# A nanobody interface with an actinomycete DUF732 protein

The target was a DUF732 domain-containing protein from Actinomycetes, possibly a single domain of it: MLKFSAAFAGLALAATCFSPSAFAGESEYLARLDKAQVSHMSARDALSWGYLVCDKLRAGDSVPEVLTVLEDAGGFRRRHAGVIIGAAAYELCPDQYQNVMDWAHEQTHL

The starting binder was a nanobody of 113 residues: QVQLQESGGGLVQPGGSLRLSCAASGTISSINVMGWYRQAPGKERELVASILNDVSTKYAESVEGRFTISRDNVKNTLYLQMNSLKPEDTAMYYCRDFYYNSWGQGTQVTVSS

The predicted pose of the binder on its target:
């Protein structure tokens, strides 16, 4: 019992010092898209769109501007573009999640 | 921001080929989304093809199998290879950078016998 605890704790600490949230976020992002039946595309393509969302939001672009890029350049229907934005903001760039949620909330008052 | 300049348009017979180029200069995004639009007289501007970076492509149904979009990331140049051209491909062709929402001035393609 003590040998398992010490070995597990040591290995777990080394593993947690690695940056696992980036890999976990990518898996959850892809799972959210799959669950919402967003476009059949490779994981690499789906992640590229997600990181585009993050980069534009971090640059200060509005959610409607990002929606337009996904619709125009990616050919996504509006609902699926919204899923990509929400999933990316939650799983890939959580620093942007509040901005996306604030915009979504404002749509009910305007 | 980014400046875009198209070239390669001209007059060609049906069944012919043309290659359009769009040179990008100025500020260029690390994640790059670009595309080609066309506008025929009296019609709305329509998306012909788009590319995310240099690999993920989309095409309008009317050009699929005949046109190929590509990007040279070193030269920051977008290409549209147009094969098996038809009279209905006659239009002004525009390059667009979706990241900055910037447009070139256009290059005319005319397909006529």
């Amino acid at each position: 019992m003590l040998k398992f605890s010490a070995a597990f704790a040591g290995l777990a600490l080394a593993a947690t010092c690695f940056s696992p949230s980036a890999f976990a976020g990518e898996s959850e992002y892809l799972a959210r898209l799959d669950k919402a039946q967003v476009s059949h595309m490779s994981a690499r393509d789906a992640l590229s769109w997600g990181y585009l969302v993050c980069d534009k939001l971090r640059a200060g672009d509005s959610v409607p501007e990002v929606l337009t890029v996904l619709e125009d350049a990616g050919g996504f229907r509006r609902r699926h573009a919204g899923v990509i934005i929400g999933a990316a903001a939650y799983e890939l760039c959580p620093d942007q999640y509040q901005n996306v949620m604030d915009w979504a909330h404002e749509q009910t008052h305007l | 921001q980014v400046q875009l300049q198209e070239s390669g348009g001209g007059l060609v017979q049906p069944g012919g080929s043309l290659r359009l180029s769009c040179a990008a200069s100025g500020t260029i995004s690390s994640i790059n989304v670009m595309g080609w639009y066309r506008q025929a007289p009296g019609k709305e501007r329509e998306l012909v093809a788009s590319i995310l970076n240099d690999v993920s492509t989309k095409y309008a149904e009317s050009v699929e199998g005949r046109f190929t979009i590509s990007r040279d990331n070193v030269k920051n140049t977008l290409y549209l290879q147009m094969n098996s051209l038809k009279p209905e491909d006659t239009a002004m062709y525009y390059c667009r950078d979706f990241y900055y929402n910037s447009w070139g001035q256009g290059t005319q393609v005319t397909v006529s016998s």

The site was largely helical. One stretch of the target, from Arg44 to Lys56, offered Trp49, Tyr51 and Leu52 among charged residues, while another contributed Val69, Asp72 and Ala73. Numbering is sequential along each chain and follows no antibody scheme. All structures and binding changes were computed, and none was measured. Each variant was compared with its parent sequence, the best design up to that point.

## The three binding loops

The first variant combined Ser50Tyr in CDR2 with Tyr99Phe in CDR3. Ser50 had hydrogen-bonded to the backbone of target Ala73, while Tyr99 lay against target Leu52, Asp55 and Lys56, bonding to the latter two. The binder was predicted to rank far below its parent. No reliable pose emerged; tyrosine may have crowded Ala73, although phenylalanine also removed a hydroxyl.

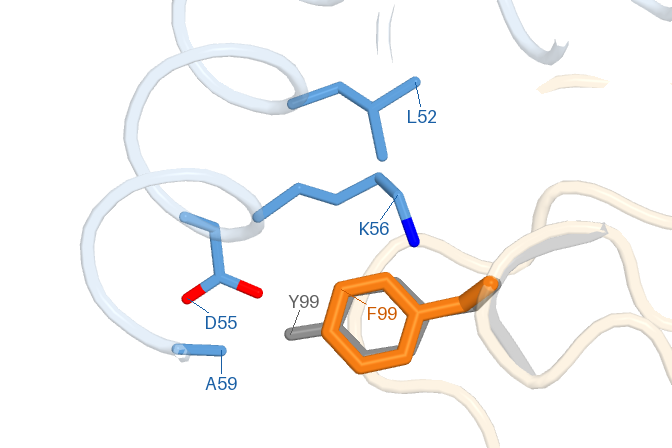
Tyr99Phe overlaid on the parent pose near target Leu52, Asp55 and Lys56, with the old side chain gray, the new orange and target residues blue. Here and below, any dashes link polar atoms that lie close in one sampled model; only those that persist from model to model count as bonds in the text.

Ile31Ser shortened a CDR1 residue touching target Tyr51, Leu52 and Asp55, and Val55Ile enlarged a CDR2 residue beside target Arg44. The computed verdict was a loss. The binder's placement became uncertain, plausibly because serine covered less of the nonpolar patch.

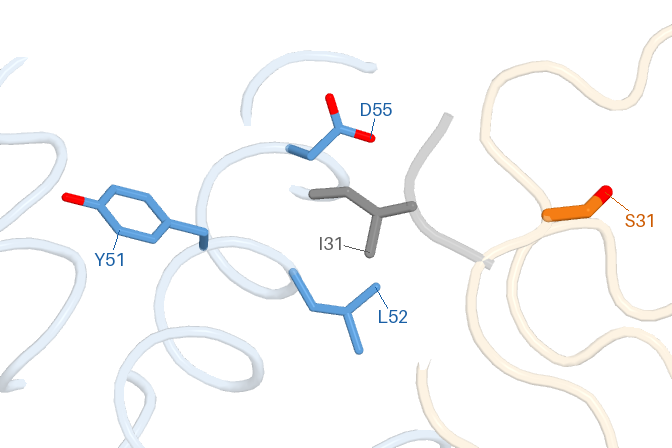
Ile31Ser overlaid on the parent pose, with target Tyr51, Leu52 and Asp55.

Ser30Arg altered a CDR1 position without lasting target contact, while Tyr99His changed the ring beside target Asp55. This variant was predicted to bind better and became the parent. His99 retained contact with target Leu52 and a hydrogen bond to Asp55, but left Lys56. Binder Ile31, Leu47 and Leu52 gained contacts with target Ser48, Asp72 and Asp45, respectively. Arg30 found no stable partner, so the source of the gain was unclear.

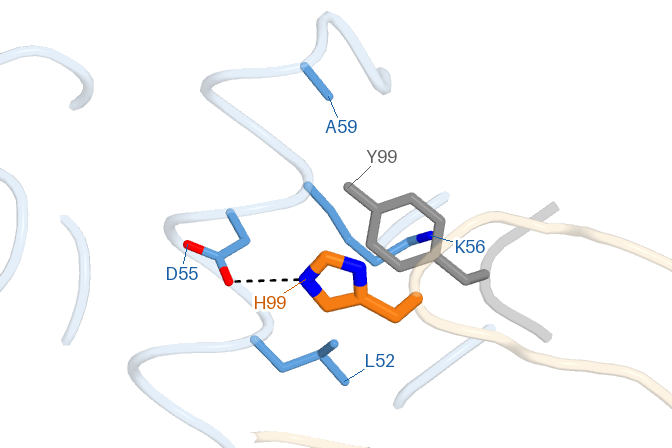
Tyr99His beside target Leu52, Asp55 and Lys56.

## CDR2 and its neighbours

Ser50Asn changed the hydrogen-bond partner of target Ala73, and Leu52Gly removed a binder side chain resting against target Asp45, Ser48 and Trp49. In a word, predicted binding was worse, and by a wide margin. No dependable complex was obtained. Glycine probably left Trp49 less covered, while asparagine may have fitted poorly beside Ala73.

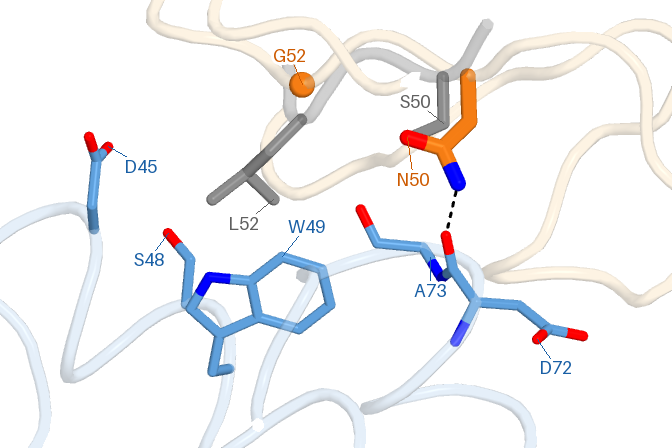
Ser50Asn and Leu52Gly near target Ser48, Trp49 and Ala73.

Leu52Arg placed a charge at that same binder position, together with Ser56Asp at a residue grazing target Asp45. The pair was a major setback for modelled binding. The pose was unresolved, but arginine may have substituted poorly for a compact hydrophobe, and Asp45 could have repelled the new aspartate.

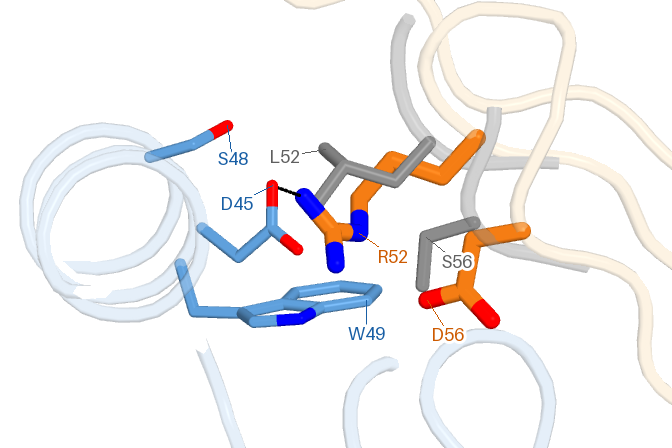
Leu52Arg and Ser56Asp near target Asp45, Ser48 and Trp49.

Ile31Phe enlarged the residue against target Ser48, Tyr51 and Leu52, while Lys58Ser shortened one reaching target Gly75. The binder's predicted hold loosened. Phe31 lost target Leu52, and Ser58 made no lasting contact. Binder Asn101 gained hydrogen bonds to target Lys56 and Asp61, but binder Arg96 approached the like-charged Lys56. Lost packing and repulsion may have outweighed the new bonds.

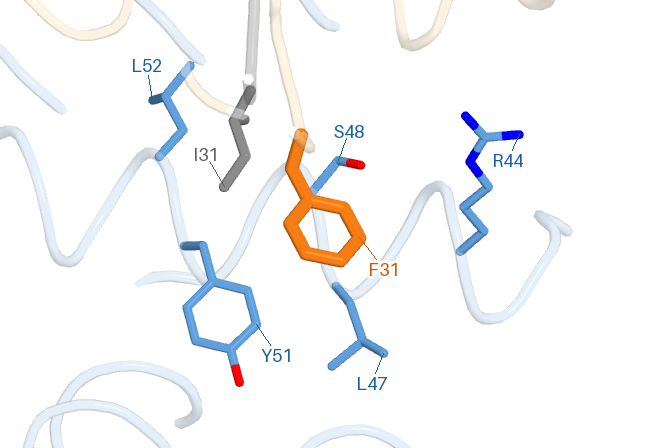
Ile31Phe beside target Ser48, Tyr51 and Leu52.

Ile31Glu introduced an acid at the same patch, and Ser50Gln lengthened the residue bonded to target Ala73. The variant ranked far below its parent in predicted binding and could not be placed reliably. A carboxylate probably suited the nonpolar patch poorly, and glutamine may have needed more room than serine.

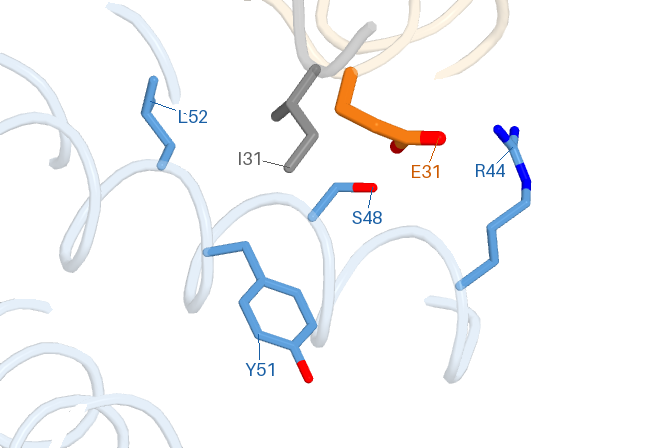
Ile31Glu overlaid on the parent pose, with target Ser48, Tyr51 and Leu52.

## CDR3 and the flanking contacts

Asn53Ser altered a residue that brushed target Arg44 and Ser48. It accompanied Phe98Pro, at a residue touching target Val69 and Ala73 and making a backbone hydrogen bond to Lys56. The computed verdict was a heavy loss. No settled pose was found; proline, which restricts the backbone and lacks an amide hydrogen, may have distorted CDR3.

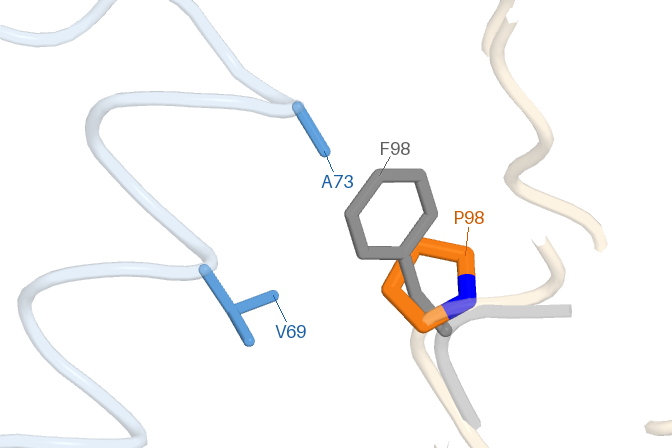
Phe98Pro near target Val69 and Ala73.

Val55Gly removed a marginal contact with target Arg44, and His99Trp enlarged the ring against target Leu52 and Asp55. This variant was dropped, being predicted to bind far worse. Its position on the target was indeterminate. Tryptophan may have been too bulky, or glycine may have made CDR2 too flexible.

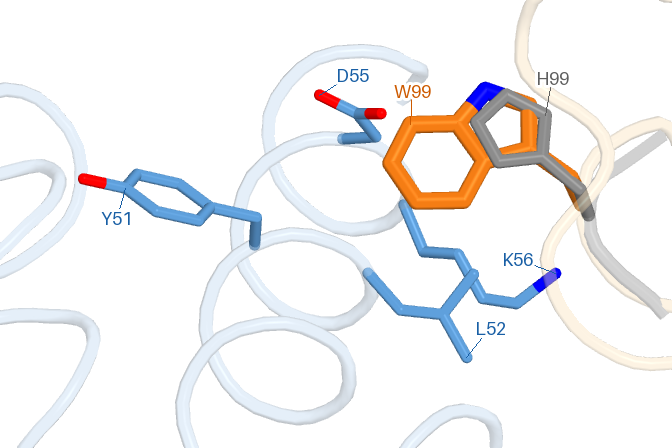
His99Trp overlaid on the parent pose, with target Leu52, Asp55 and Lys56.

Phe98Glu put an acid against target Val69 and Ala73, while His99Phe replaced the ring hydrogen-bonded to target Asp55. Predicted binding was, in short, far better, and both replacements were carried forward. Glu98 preserved the contacts of phenylalanine. Phe99 gave up the Asp55 bond but touched target Leu52, Asp55 and Lys56, with a backbone bond to Lys56, which binder Asn101 also engaged. Fuller packing around Lys56 may have helped, though neither replacement was isolated. The result also cast suspicion on Ser50Tyr in the first variant.

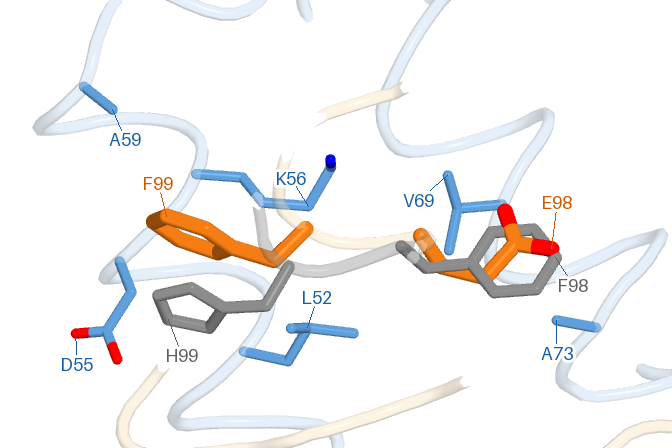
His99Phe and Phe98Glu with target Leu52, Asp55, Lys56, Val69 and Ala73.

Ile31Phe, at the target Tyr51 patch, was next paired with Glu98Arg, which reversed the charge beside target Val69 and Ala73. Together they set modelled binding back. Phe31 kept the contacts of isoleucine, and Arg98 exchanged Ala73 for a salt bridge with target Asp72. However, binder Phe99 lost target Leu52, and binder Asn101 lost its bond to Lys56. The new salt bridge apparently did not compensate for this disturbance of CDR3.

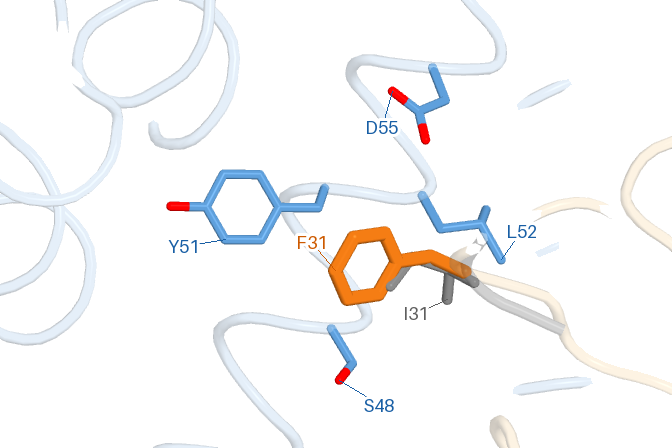
Ile31Phe with target Ser48, Tyr51, Leu52 and Asp55.

## The helical face from Arg44 to Lys56

In this parent, Arg30 lay against target Tyr51 and formed a salt bridge with Asp55, while Val33 touched target Trp49. With Arg30Tyr and Val33Tyr, the predicted hold loosened sharply. No trustworthy pose remained. Tyrosine could not supply the charge at position 30 and was probably too large at position 33.

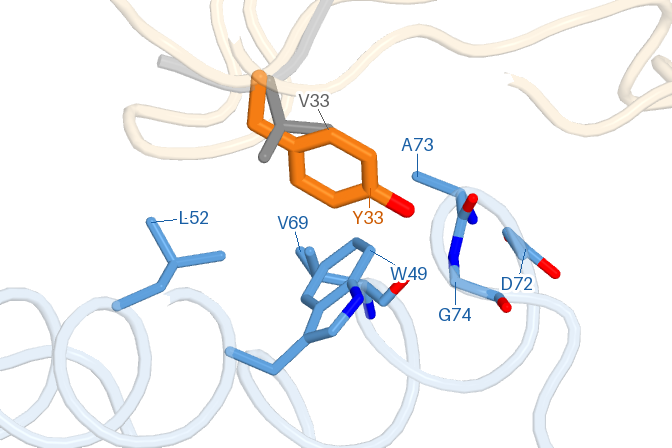
Val33Tyr overlaid on the parent pose, with target Trp49, Leu52 and Ala73.

Val55Asp changed a binder residue now without lasting contact, and Glu98Phe restored the ring beside target Val69 and Ala73. The binder was predicted to rank far below its parent. Its placement was uncertain, and the parent's contacts offered no explanation.

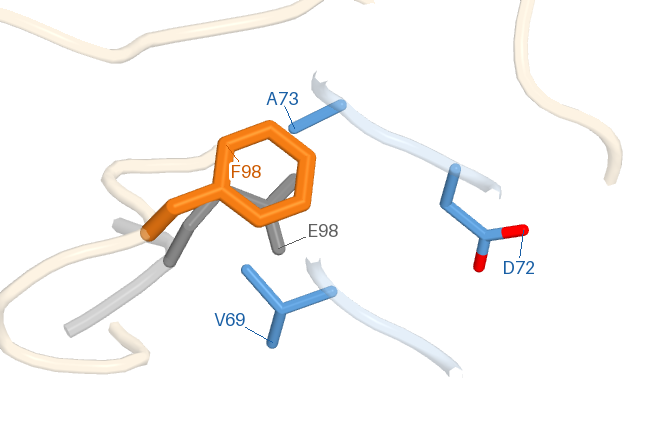
Glu98Phe near target Val69, Asp72 and Ala73.

Glu98Phe was then combined with Asp54Thr, at another CDR2 position lacking a stable partner. The computed verdict was a gain, and this variant became the parent. Phe98 kept the contacts of glutamate, and Thr54 stayed unengaged. Binder Val33 reached target Leu52, Lys58 reached Gly75, and Arg96 formed a salt bridge with Asp72, although binder Tyr37, Leu47 and Asn53 lost contacts. The contrast with the preceding variant suggested that Val55Asp was harmful, Asp54Thr helpful, or both, perhaps because acidic CDR2 residues were unwelcome near target Asp45.

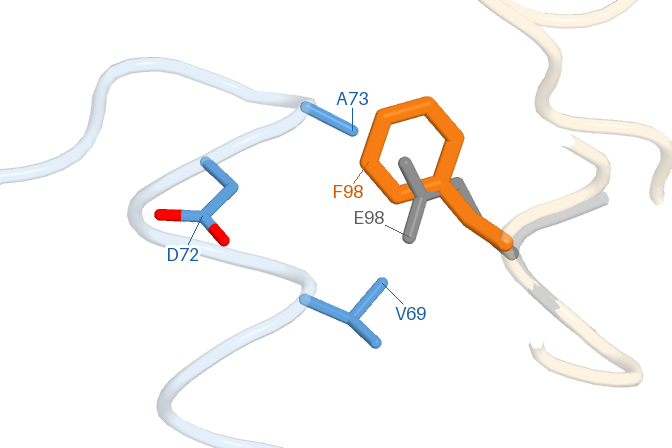
Glu98Phe beside target Val69, Asp72 and Ala73.

Val33Asp put a charge against target Trp49 and Leu52, and Phe99Ser removed the ring covering target Leu52, Asp55 and Lys56. The variant was predicted to bind much worse and was discarded. It gave no credible pose, probably because both replacements stripped nonpolar cover from target Leu52.

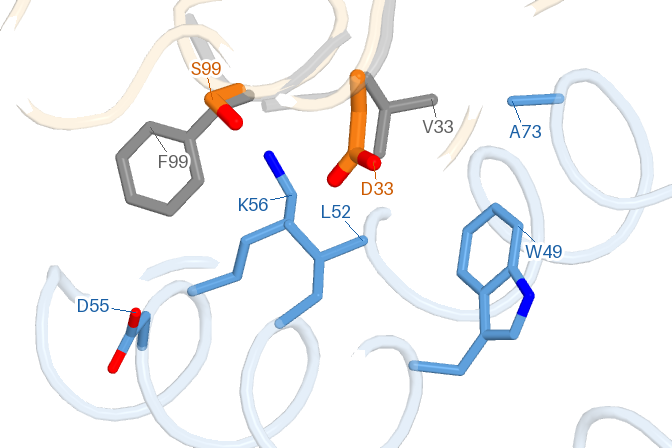
Phe99Ser and Val33Asp overlaid on the parent pose, with target Trp49, Leu52 and Lys56.

Arg30Ser replaced the partner of target Tyr51 and Asp55, while Met34Leu changed a residue without steady target contact. Put briefly, modelled binding was far worse. Neither new residue engaged the target, and the bridge from binder Arg96 to target Asp72 also disappeared. Losing both salt bridges was a plausible cause, although Leu34 could have altered the binder's own packing.

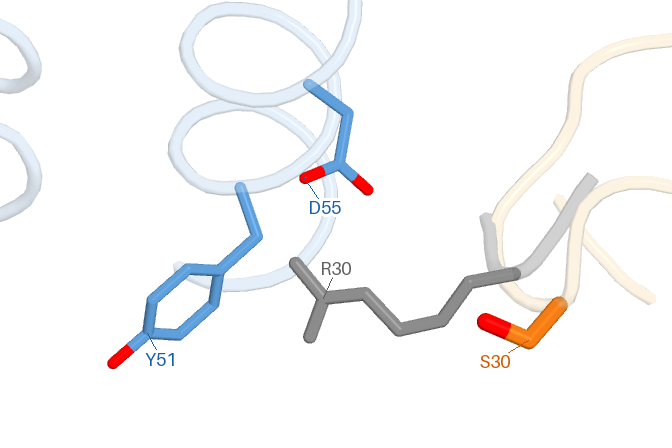
Arg30Ser near target Tyr51 and Asp55.

## The surface around target Ala73

Ser50Tyr and Phe98Trp enlarged two residues that both touched target Ala73. They were a severe setback for predicted binding. Both rings still met Ala73, but position 50 lost its hydrogen bond there, and position 98 its backbone bond to target Lys56. Binder Arg30, Ile31 and Val33 also lost contacts, suggesting that the added bulk displaced the binder.

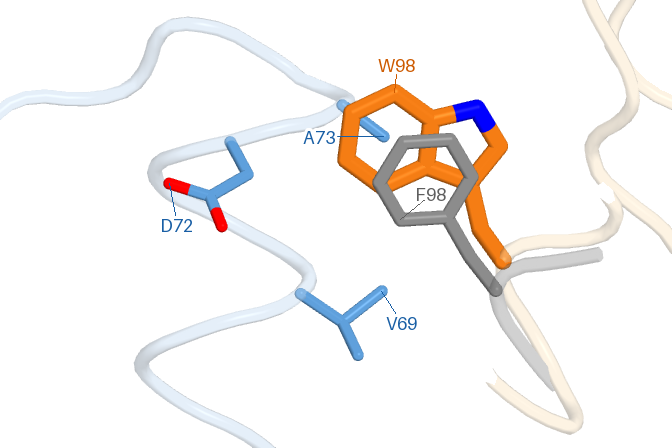
Phe98Trp with target Val69, Asp72 and Ala73.

Ser56Arg replaced a hydrogen-bond partner of target Asp45, and Phe98Asp put a short acid against target Val69 and Ala73. The computed hold weakened greatly, and no pose could be assigned with confidence. Arginine may have been too long despite its complementary charge, while aspartate offered less nonpolar surface than either phenylalanine or glutamate.

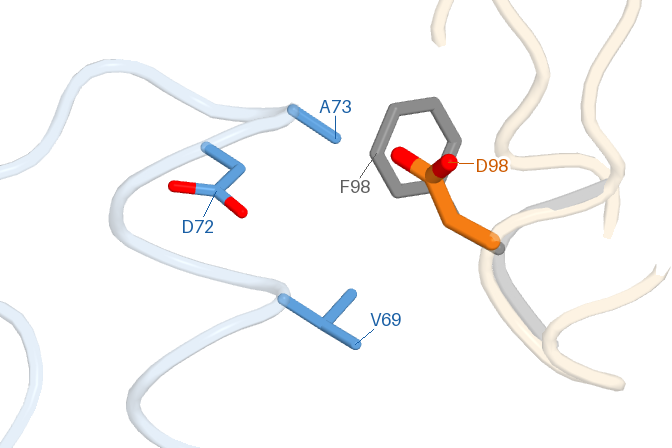
Phe98Asp overlaid on the parent pose, with target Val69, Asp72 and Ala73.

Lys58Arg changed the residue against target Gly74 and Gly75, and Phe98Ile the one against target Val69 and Ala73. The binder was predicted to rank far below its parent. Both residues kept their packing partners, and binder Tyr37 gained a hydrogen bond to target Asp72, but Ile98 lost the backbone bond to Lys56. Its branched side chain may have shifted the loop, though the contacts scarcely explained so large a loss.

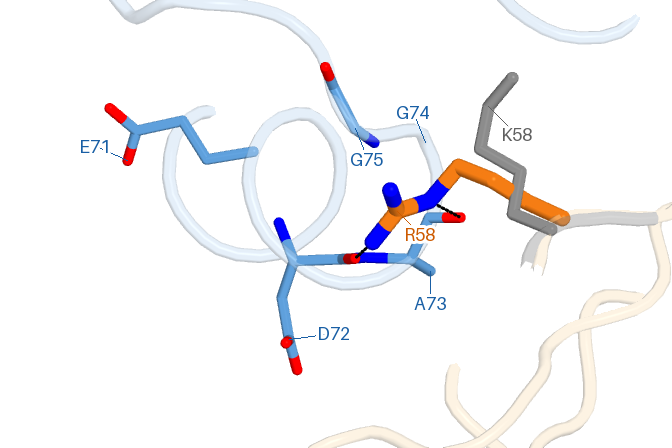
Lys58Arg near target Asp72, Gly74 and Gly75.

## The assembled interface

The best design carried Ser30Arg, Asp54Thr and Tyr99Phe, with position 98 returned to phenylalanine. It had a confidently modelled interface and was predicted to bind far better than the starting nanobody.

Its sequence was: QVQLQESGGGLVQPGGSLRLSCAASGTISRINVMGWYRQAPGKERELVASILNTVSTKYAESVEGRFTISRDNVKNTLYLQMNSLKPEDTAMYYCRDFFYNSWGQGTQVTVSS

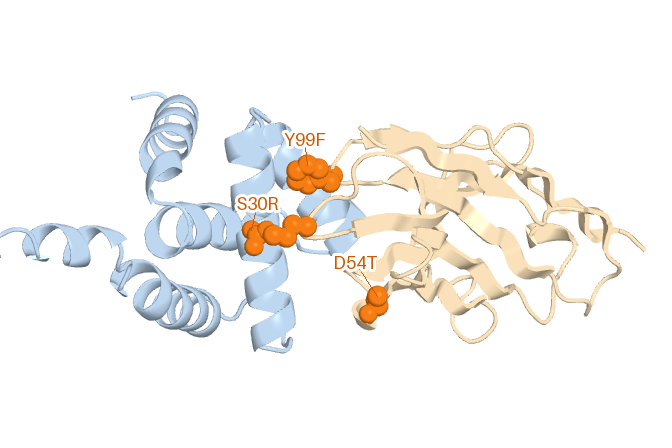
The final complex, with the target pale blue, the binder pale orange and side chains differing from the start as orange spheres.

Because replacements came in pairs, preferences at single positions remained inferences. The predictions favored a nonpolar core, with binder Ile31, Val33 and Leu52 covering the target's Trp49, Tyr51 and Leu52 patch, and Phe99 spanning target Leu52 to Lys56. At binder position 98, phenylalanine or glutamate could lie against target Val69 and Ala73 while preserving the backbone bond to Lys56. Around this core, the predictions favored binder Arg30 and Arg96 opposite target Asp55 and Asp72, small serines at binder positions 50 and 56 bonding to target Ala73 and Asp45, and binder Lys58 beside target Gly74 and Gly75. They argued against enlarging binder position 50, placing charges or oversized rings at 31 and 33, shrinking or charging 52, adding acids to CDR2, and disturbing the backbone at 98.